# Mutating a minibinder against TonB

A lone tryptophan, set in a helix beside an exposed β-strand, distinguished the binding site on the target, an energy transducer TonB family protein from Enterobacterales. All structures here were computed, and each effect on binding was derived from calculation rather than experiment.

Target sequence: MADWNSQLLAHLSRYKRYPAQAVRQRLQGVAQIRVTLDRTGNVLAVSLASSSGVMPLDKESVTLPQRAQPLPAPPAEVIGDNAQLTITIPISFDLREARR

Starting binder: SEEEEEIERLVAEIKRLARELERLARENGGPRVRFELQLNRTPGGEPRFFAILIQVHSAEGDPEIERLIRQIERVQQRAYQVAARLRQ

A model of the two together, with the target as the first chain:
């Protein structure tokens, strides 16, 4: 259970892109997104749950899950017999990690 | 610092709301709703917030659960904004 959360965040981090415009303007932030995925990790829907206050970061945040699919499949103890689940995930942008 | 104290208050509020959410979900015999809060530190010791709210089929039918989820999201967002100022 806790291992799935860590796997998911590490997976998303591999595909995250820091928008160049935000780097040039020295903008940072955290957006929260809602992601709906199926039992195999396919992304069915993404929406913005809370804005970072920085539009380029919000845009990257909502496009990231589809680019990164399939996501690590949710464990049976989390999804149970359901065909899909929706989770809220923070996507963080910190300048010390820019240019990666 | 004032920011660190505010973050601690906001984290405490998130934990309180998460307990209420879990209780309400269990009492209604409804969908499982799980919450996980993870705090990490940078190599320099600066705290970083990280929270995942796992929502399993709760959105469909219970406006109280939905309201609590949105409330948690708002408090989390404020905590992230305060933490970002510490990193500057």
């Amino acid at each position: 259970m806790a291992d799935w959360n860590s796997q998911l965040l590490a997976h998303l981090s591999r595909y995250k892109r820091y928008p160049a415009q935000a780097v040039r303007q020295r903008l940072q932030g955290v957006a929260q997104i809602r992601v709906t995925l199926d039992r195999t990790g396919n992304v069915l829907a993404v929406s913005l749950a809370s804005s970072s206050g920085v539009m380029p970061l919000d845009k990257e945040s909502v496009t990231l899950p589809q680019r990164a699919q399939p996501l690590p499949a949710p464990p049976a103890e989390v999804i149970g017999d359901n065909a899909q689940l929706t989770i809220t995930i923070p996507i963080s942008f910190d300048l010390r990690e820019a240019r990666r | 610092s004032e920011e660190e104290e505010e973050i601690e208050r906001l984290v405490a509020e998130i934990k309180r709301l998460a307990r209420e959410l879990e209780r309400l979900a269990r009492e209604n015999g409804g969908p499982r709703v799980r919450f996980e809060l993870q705090l990490n530190r940078t190599p320099g010791g600066e705290p970083r917030f990280f929270a995942i709210l796992i929502q399993v089929h709760s959105a469909e039918g219970d406006p109280e659960i939905e309201r609590l989820i949105r409330q948690i999201e708002r408090v989390q967002q404020r905590a992230y904004q305060v933490a970002a100022r510490l990193r500057q």

The 88-residue binder paired its second strand with the target's exposed strand and laid its second helix alongside. Each mutant was compared with the parent, the best design up to that point. All mutations were in the binder.

## Isoleucine 54 to proline, tyrosine 80 to histidine

Ile54, in the pairing strand, touched target Ile87, while helical Tyr80 lay against target Val30, Gln32 and Pro90. Per the model, these mutations probably impaired recognition severely. No reliable complex emerged. Proline may have distorted the strand, and histidine offered a smaller, more polar ring.

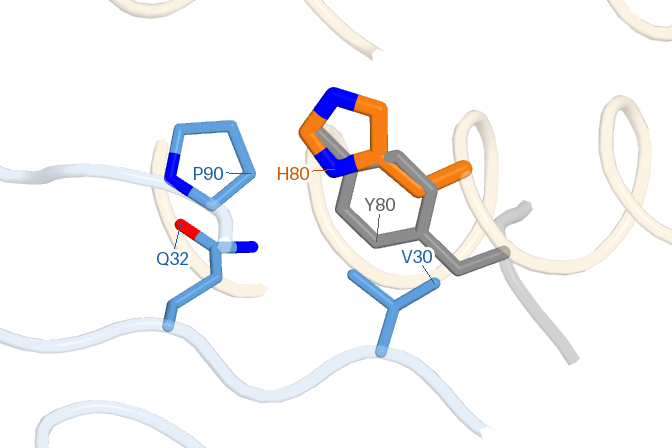
Tyrosine 80 to histidine beside target Val30, Gln32 and Pro90, with the old side chain gray, the new one orange and target residues blue. Here and below, any dashes link polar atoms that lie close in one sampled model; only those that persist from model to model count as bonds in the text.

## Phenylalanine 50 to tryptophan, glutamate 73 to glutamine

Strand residue Phe50 contacted target Leu9 and Pro90. Helical Glu73 formed a salt bridge with target Arg34 and hydrogen bonds with Gln32 and Thr88. Predicted binding strength seemed far below the parent's. The mutant could not be placed confidently, perhaps because of the added bulk or lost charge.

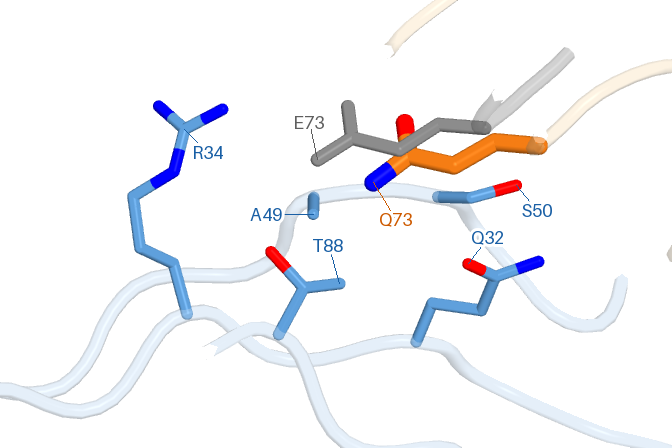
Glutamate 73 to glutamine near target Gln32, Arg34 and Thr88.

## Arginine 32 to proline, glutamate 46 to arginine

Loop residue Arg32 had no stable partner, whereas strand residue Glu46 paired with target Arg96. With both mutations, affinity was expected to hold steady. Neither replacement engaged the target, although Ile54 gained contact with target Met1. The salt bridge appeared dispensable.

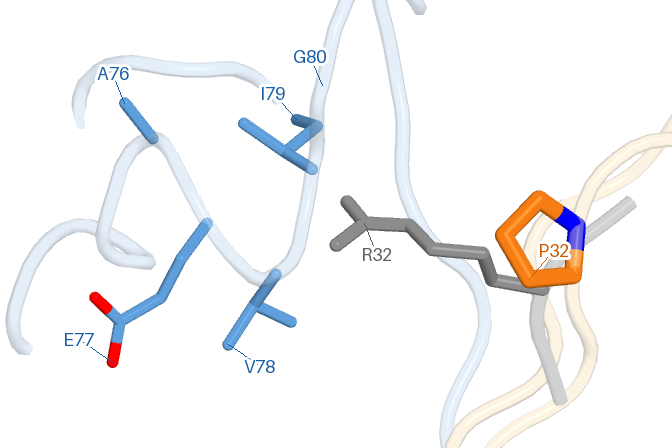
Arginine 32 to proline near target Glu77, Val78 and Ile79.

## Isoleucine 52 to glutamine, glutamine 77 to asparagine

Strand residue Ile52 rested on target Asn5 and Leu9. Helical Gln77 hydrogen-bonded to target Gln32 and the backbone of Val30 and Ser51. The model indicated that recognition was probably impaired. The binding arrangement became uncertain; glutamine may have suited the nonpolar contact poorly, or asparagine fallen short of its partners.

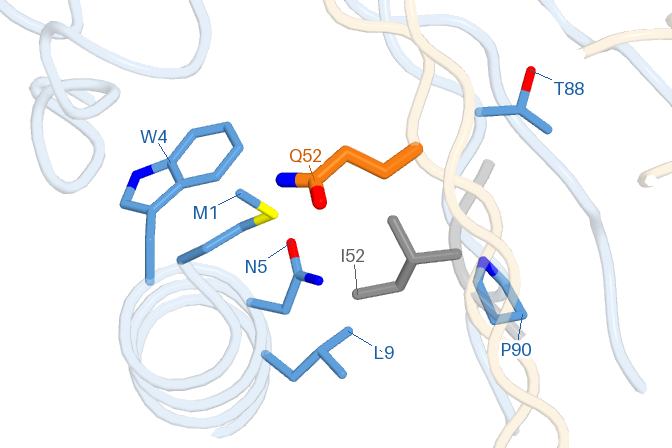
Isoleucine 52 to glutamine, overlaid on the parent's pose near target Asn5 and Leu9.

## Valine 56 to proline, glutamine 76 to methionine

Val56, ending the pairing strand, touched target Val78, and helical Gln76 hydrogen-bonded to target Gln32. Computed binding strength seemed higher than the parent's, and both mutations were kept. Pro56 now met target Leu85 and Met76 lay against Gln32, although Phe50 left target Pro90. Either new packing contact could have helped.

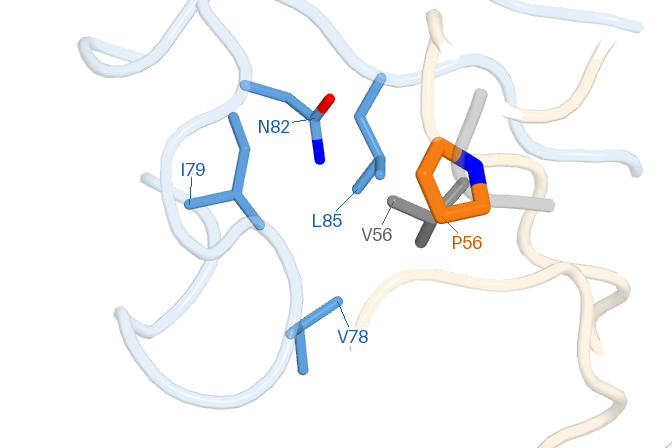
Valine 56 to proline beside target Val78 and Leu85.

## Isoleucine 52 to leucine, arginine 87 to glutamate

Ile52 contacted target Asn5, Leu9 and Ile89. Arg87, ending the second helix, paired with target Asp94 but lay near the like-charged Arg96. Affinity was predicted to remain about the same. Leu52 traded its packing for a backbone bond to target Thr88. Glu87 paired with target Arg96 while approaching Asp94, apparently exchanging one attraction and repulsion for another.

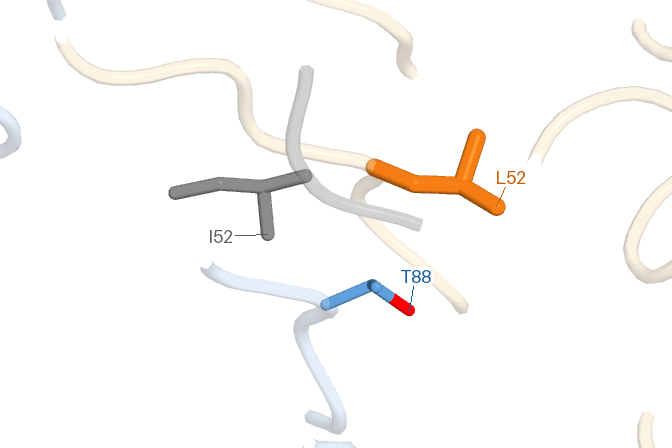
Isoleucine 52 to leucine near target Thr88, with the parent overlaid on the new pose.

## Glutamine 55 to leucine, proline 56 to lysine

Strand residue Gln55 touched target Thr86 and bonded to it backbone to backbone; Pro56 met target Leu85. In the model, recognition probably stayed intact. Leu55 kept the backbone bond, which needs no particular side chain. Lys56 hydrogen-bonded to the backbone of target Val78, possibly offsetting the lost packing.

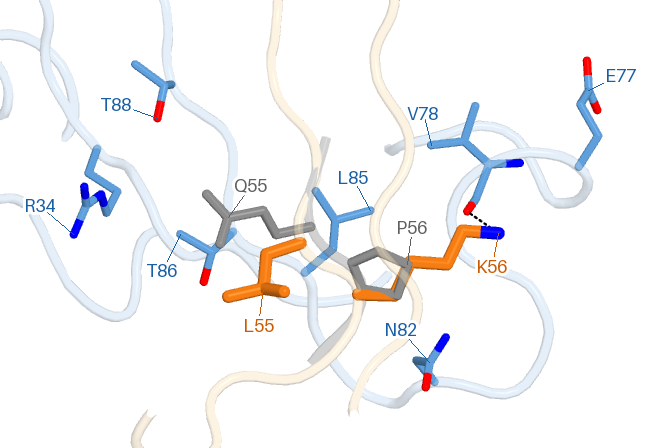
Glutamine 55 to leucine and proline 56 to lysine near target Val78, Leu85 and Thr86.

## Glutamine 55 to valine, isoleucine 65 to valine

Gln55 again faced target Thr86, while Ile65, in the second helix, had no lasting target contact. Predicted binding strength exceeded the parent's, and both valines were carried forward. Val55 retained the backbone bond, Val65 remained uninvolved, and Glu36 gained packing against target Asn5. The contacts explained little, although β-branched valine generally favors strands.

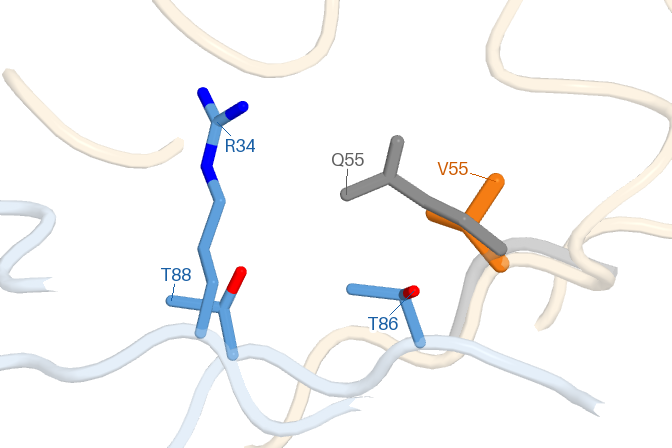
Glutamine 55 to valine near target Arg34, Thr86 and Thr88.

## Glutamate 2 to proline, histidine 57 to asparagine, serine 58 to glycine

Glu2 lay outside the interface. In the loop after the pairing strand, His57 bonded to target Gln84 and Ser58 to target Asn82. With these mutations, modelled affinity held steady. Asn57 kept the backbone bond and packing but lost the additional hydrogen bond, while Pro2 and Gly58 had no partners. The lost bonds presumably contributed little.

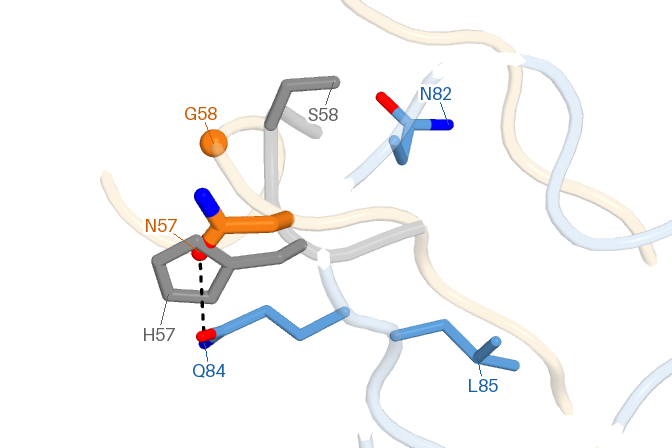
Histidine 57 to asparagine and serine 58 to glycine near target Asn82 and Gln84.

## Isoleucine 14 to threonine, glutamate 36 to phenylalanine, arginine 70 to glutamine

Ile14, in the first helix, had no target partner. Glu36, in the first strand, hydrogen-bonded to target Asn5, and helical Arg70 grazed target Arg34. Per the model, the combination probably enhanced recognition, so it became the parent. Phe36 covered target Ala2 and Asn5, Thr14 stayed uninvolved, and Gln70 still only brushed Arg34. Phe50 regained target Pro90 and Glu73 reached Ala49, while Met76 left Gln32. Aromatic packing or reduced charge repulsion may have contributed.

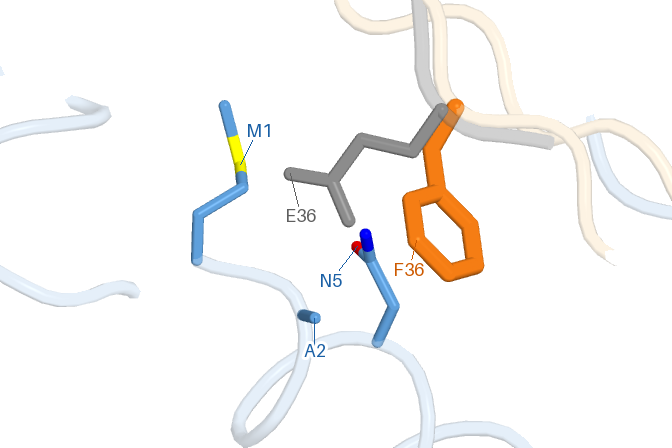
Glutamate 36 to phenylalanine beside target Met1, Ala2 and Asn5.

## Glutamate 60 to arginine, glutamate 66 to lysine, isoleucine 69 to methionine

Loop residue Glu60 hydrogen-bonded to target Thr86. In the second helix, Glu66 paired with target Arg34, which Ile69 skimmed. Computed binding strength seemed level with the parent's. Arg60 leaned on Thr86, Lys66 disengaged, and Met69 remained marginal. Glu66 thus appeared a secondary partner for target Arg34.

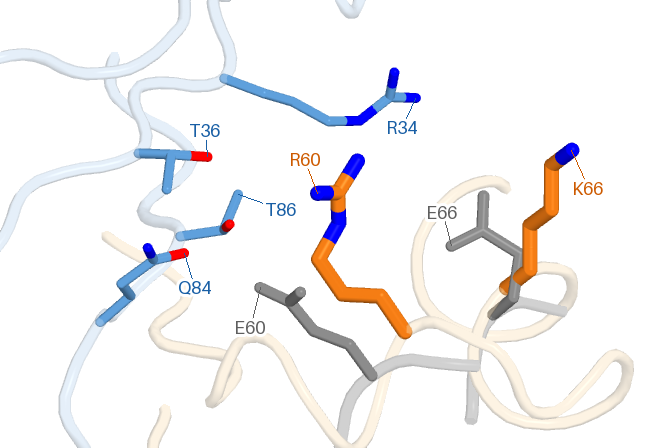
Glutamate 60 to arginine and glutamate 66 to lysine near target Arg34 and Thr86.

## Arginine 34 to lysine, glutamate 46 to aspartate, serine 58 to glutamate

The binder's own Arg34, in the first strand, touched target Met1 and bonded to the backbone of Glu77. Glu46 paired with target Arg96, and Ser58 bonded to Asn82. No appreciable change in affinity was predicted. Lys34 reproduced arginine's contacts, as suited another long cation. Asp46 and Glu58 only grazed the target, again suggesting dispensable positions.

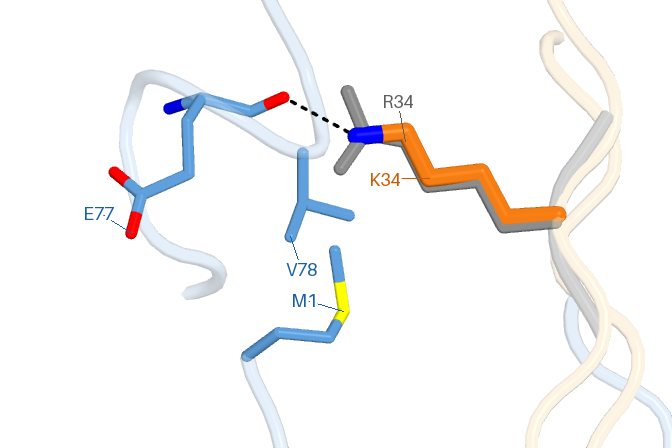
Arginine 34 to lysine near target Met1, Glu77 and Val78.

## Glutamine 38 to isoleucine, glutamate 46 to valine, proline 56 to leucine

Gln38, in the first strand, lacked a partner, Glu46 paired with target Arg96, and Pro56 now only skimmed target Asn82, Gln84 and Leu85. The model suggested that recognition was preserved. Ile38 reached target Asn5 and Leu56 met Leu85, while Val46 lost the salt bridge. Extra packing at these margins apparently offered little net benefit.

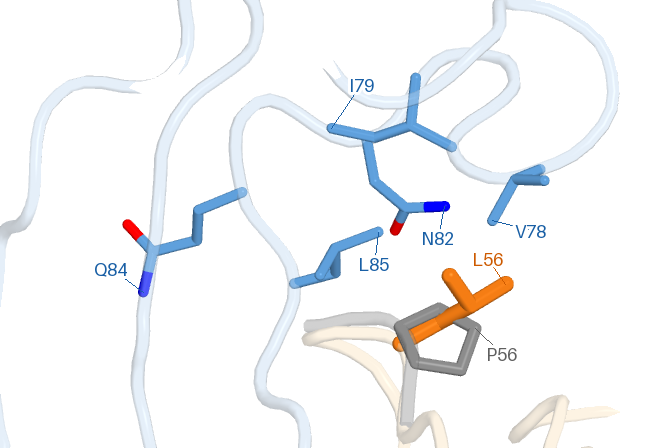
Proline 56 to leucine near target Asn82, Gln84 and Leu85.

## Glutamine 77 to tryptophan, tyrosine 80 to serine

Gln77 hydrogen-bonded to target Val30, Gln32 and Ser51, next to the patch covered by Tyr80. Predicted binding strength seemed far lower than the parent's. Trp77 lay against target Gln32 and Ser50 without those bonds, and Ser80 scarcely reached Val30, Gln32 or Pro90. Contacts with the target helix also shifted. Either the lost bonds or the vacated patch could have been responsible.

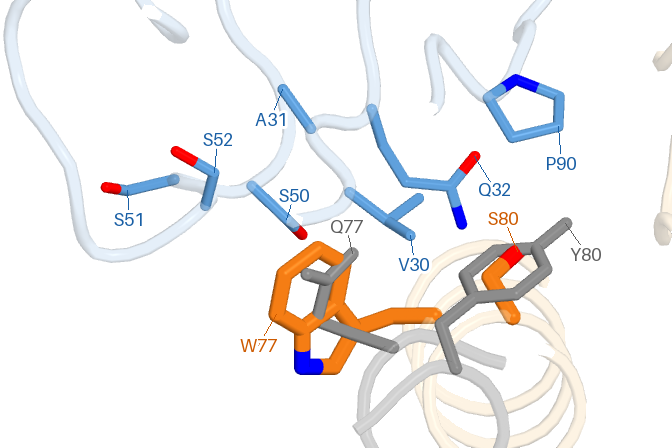
Glutamine 77 to tryptophan and tyrosine 80 to serine near target Val30, Gln32, Ser50 and Pro90.

## Glutamate 46 to arginine, leucine 53 to phenylalanine

Glu46 paired with target Arg96, and strand residue Leu53 bonded backbone to backbone with target Thr88. With this pair, affinity was expected to fall. Arg46 paired with target Glu97 but approached Arg96, while Phe53 kept the backbone bond and pressed against Thr88. Since Arg46 had been tolerated earlier, the bulky ring was the likelier cause, though repulsion remained possible.

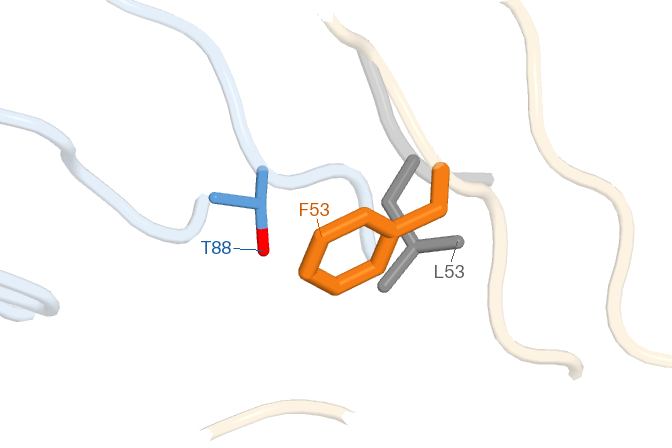
Leucine 53 to phenylalanine beside target Thr88.

## Phenylalanine 50 to arginine, leucine 53 to alanine, glutamate 73 to leucine

Phe50 contacted target Leu9 and Pro90, Leu53 bonded to Thr88, and Glu73 linked target Gln32, Arg34 and Thr88. According to the model, recognition probably suffered greatly. Arg50 retained only Leu9, Ala53 kept its backbone bond, and Leu73 packed without the salt bridge or hydrogen bonds. Both mutants altering positions 50 and 73 thus fared badly, suggesting that at least one was important.

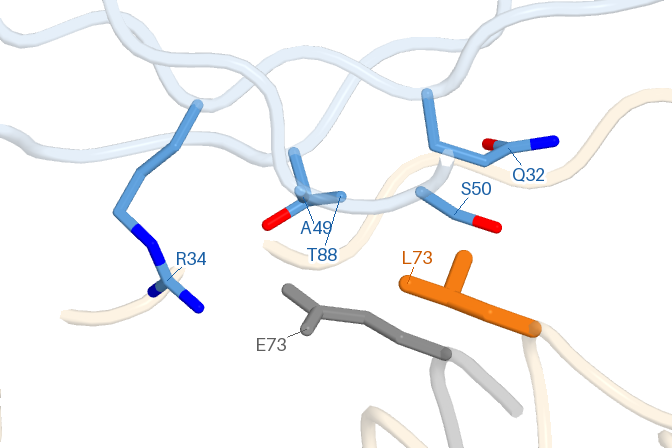
Glutamate 73 to leucine near target Gln32, Arg34, Ala49 and Thr88.

## Isoleucine 54 to glutamine, alanine 84 to glutamate

Ile54 sat among target Trp4, Val78, Leu85 and Ile87, while helical Ala84 made no stable contact. Computed binding strength seemed higher than the parent's, and both mutations were retained. Gln54 kept all but Leu85 and hydrogen-bonded to target Asn5; Glu84 bonded to and lay against target Gln28. Unlike proline, glutamine presumably preserved the strand while reaching a polar rim, but either new bond could explain the gain.

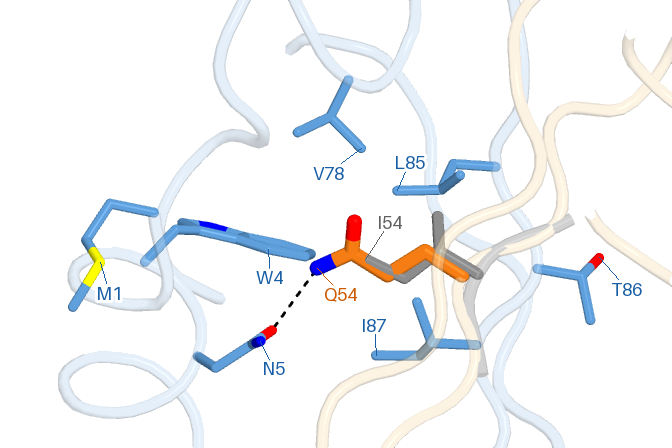
Isoleucine 54 to glutamine among target Trp4, Asn5, Val78 and Ile87.

## Phenylalanine 36 to glutamine, alanine 51 to serine

Phe36 now rested on target Met1, and strand residue Ala51 skimmed target Thr88, Ile89 and Pro90. With these mutations, predicted affinity fell. Gln36 hydrogen-bonded to target Asn5, Ser51 remained marginal, and contacts with target Asn82 and Leu85 diminished. As with the original glutamate, a polar bond at position 36 may have been worth less than ring packing.

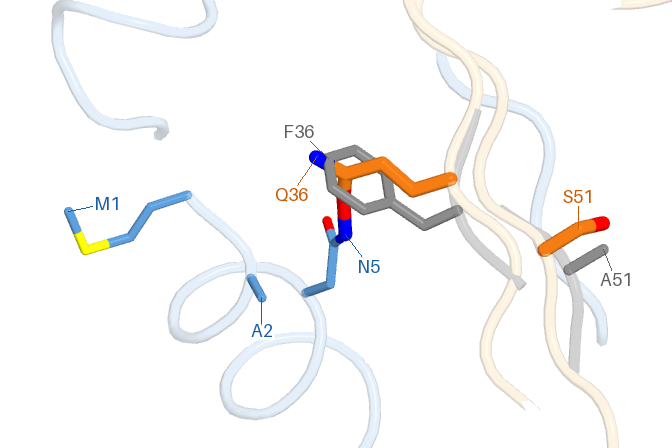
Phenylalanine 36 to glutamine and alanine 51 to serine, with target Met1, Ala2 and Asn5.

## Glutamate 3 to leucine, tyrosine 80 to phenylalanine

Glu3, in the first helix, lay clear of the target, and Tyr80 covered target Val30, Gln32 and Pro90. Per the model, the pair probably impaired recognition severely. Leu3 stayed clear, Phe80 kept the same partners, and His57 lost target Asn82. These contacts did not explain so large a decline. Every mutant lacking Tyr80 had fared very poorly, hinting that its hydroxylated ring mattered, although none isolated it.

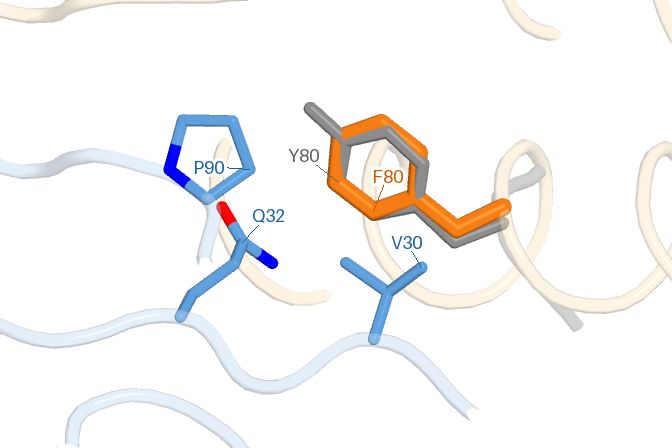
Tyrosine 80 to phenylalanine beside target Val30, Gln32 and Pro90.

## The resulting design

The best design was the mutant that introduced Gln54 and Glu84, which also inherited Thr14, Phe36, Val55, Pro56, Val65, Gln70 and Met76. Its interface was modelled confidently, and its predicted binding was far better than that of the starting binder.

Final binder: SEEEEEIERLVAETKRLARELERLARENGGPRVRFFLQLNRTPGGEPRFFAILQVPHSAEGDPEVERLIQQIERVMQRAYQVAERLRQ

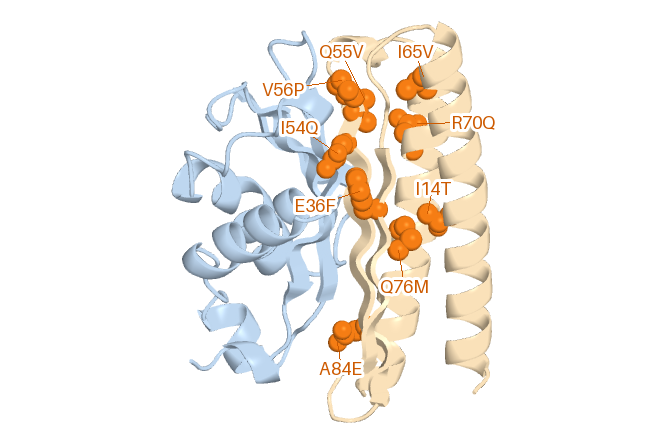
The final complex, with the target pale blue, the binder pale orange and side chains differing from the start shown as orange spheres.

## What the target preferred

The predictions favored a binder strand paired with target Gln84, Thr86 and Thr88, carrying an aliphatic residue at position 52, leucine at 53 and valine at 55. Phe50 supplied nonpolar cover for target Pro90, as Phe36 did for Met1, while Gln54 combined packing near target Trp4 with a bond to Asn5. On the binder's second helix, they favored acidic Glu73 facing target Arg34, the long amide of Gln77 reaching the target backbone, Tyr80 over target Val30 and Pro90, and Glu84 beside target Gln28. These preferences were inferred from combined mutations.

Binder positions 46, 56 to 58, 60, 66 and 87 appeared permissive. The predictions argued against proline in the middle of the pairing strand, a bulky ring at 53, polar residues at 36 or 52, and replacing Phe50, Glu73, Gln77 or Tyr80, even with close chemical relatives.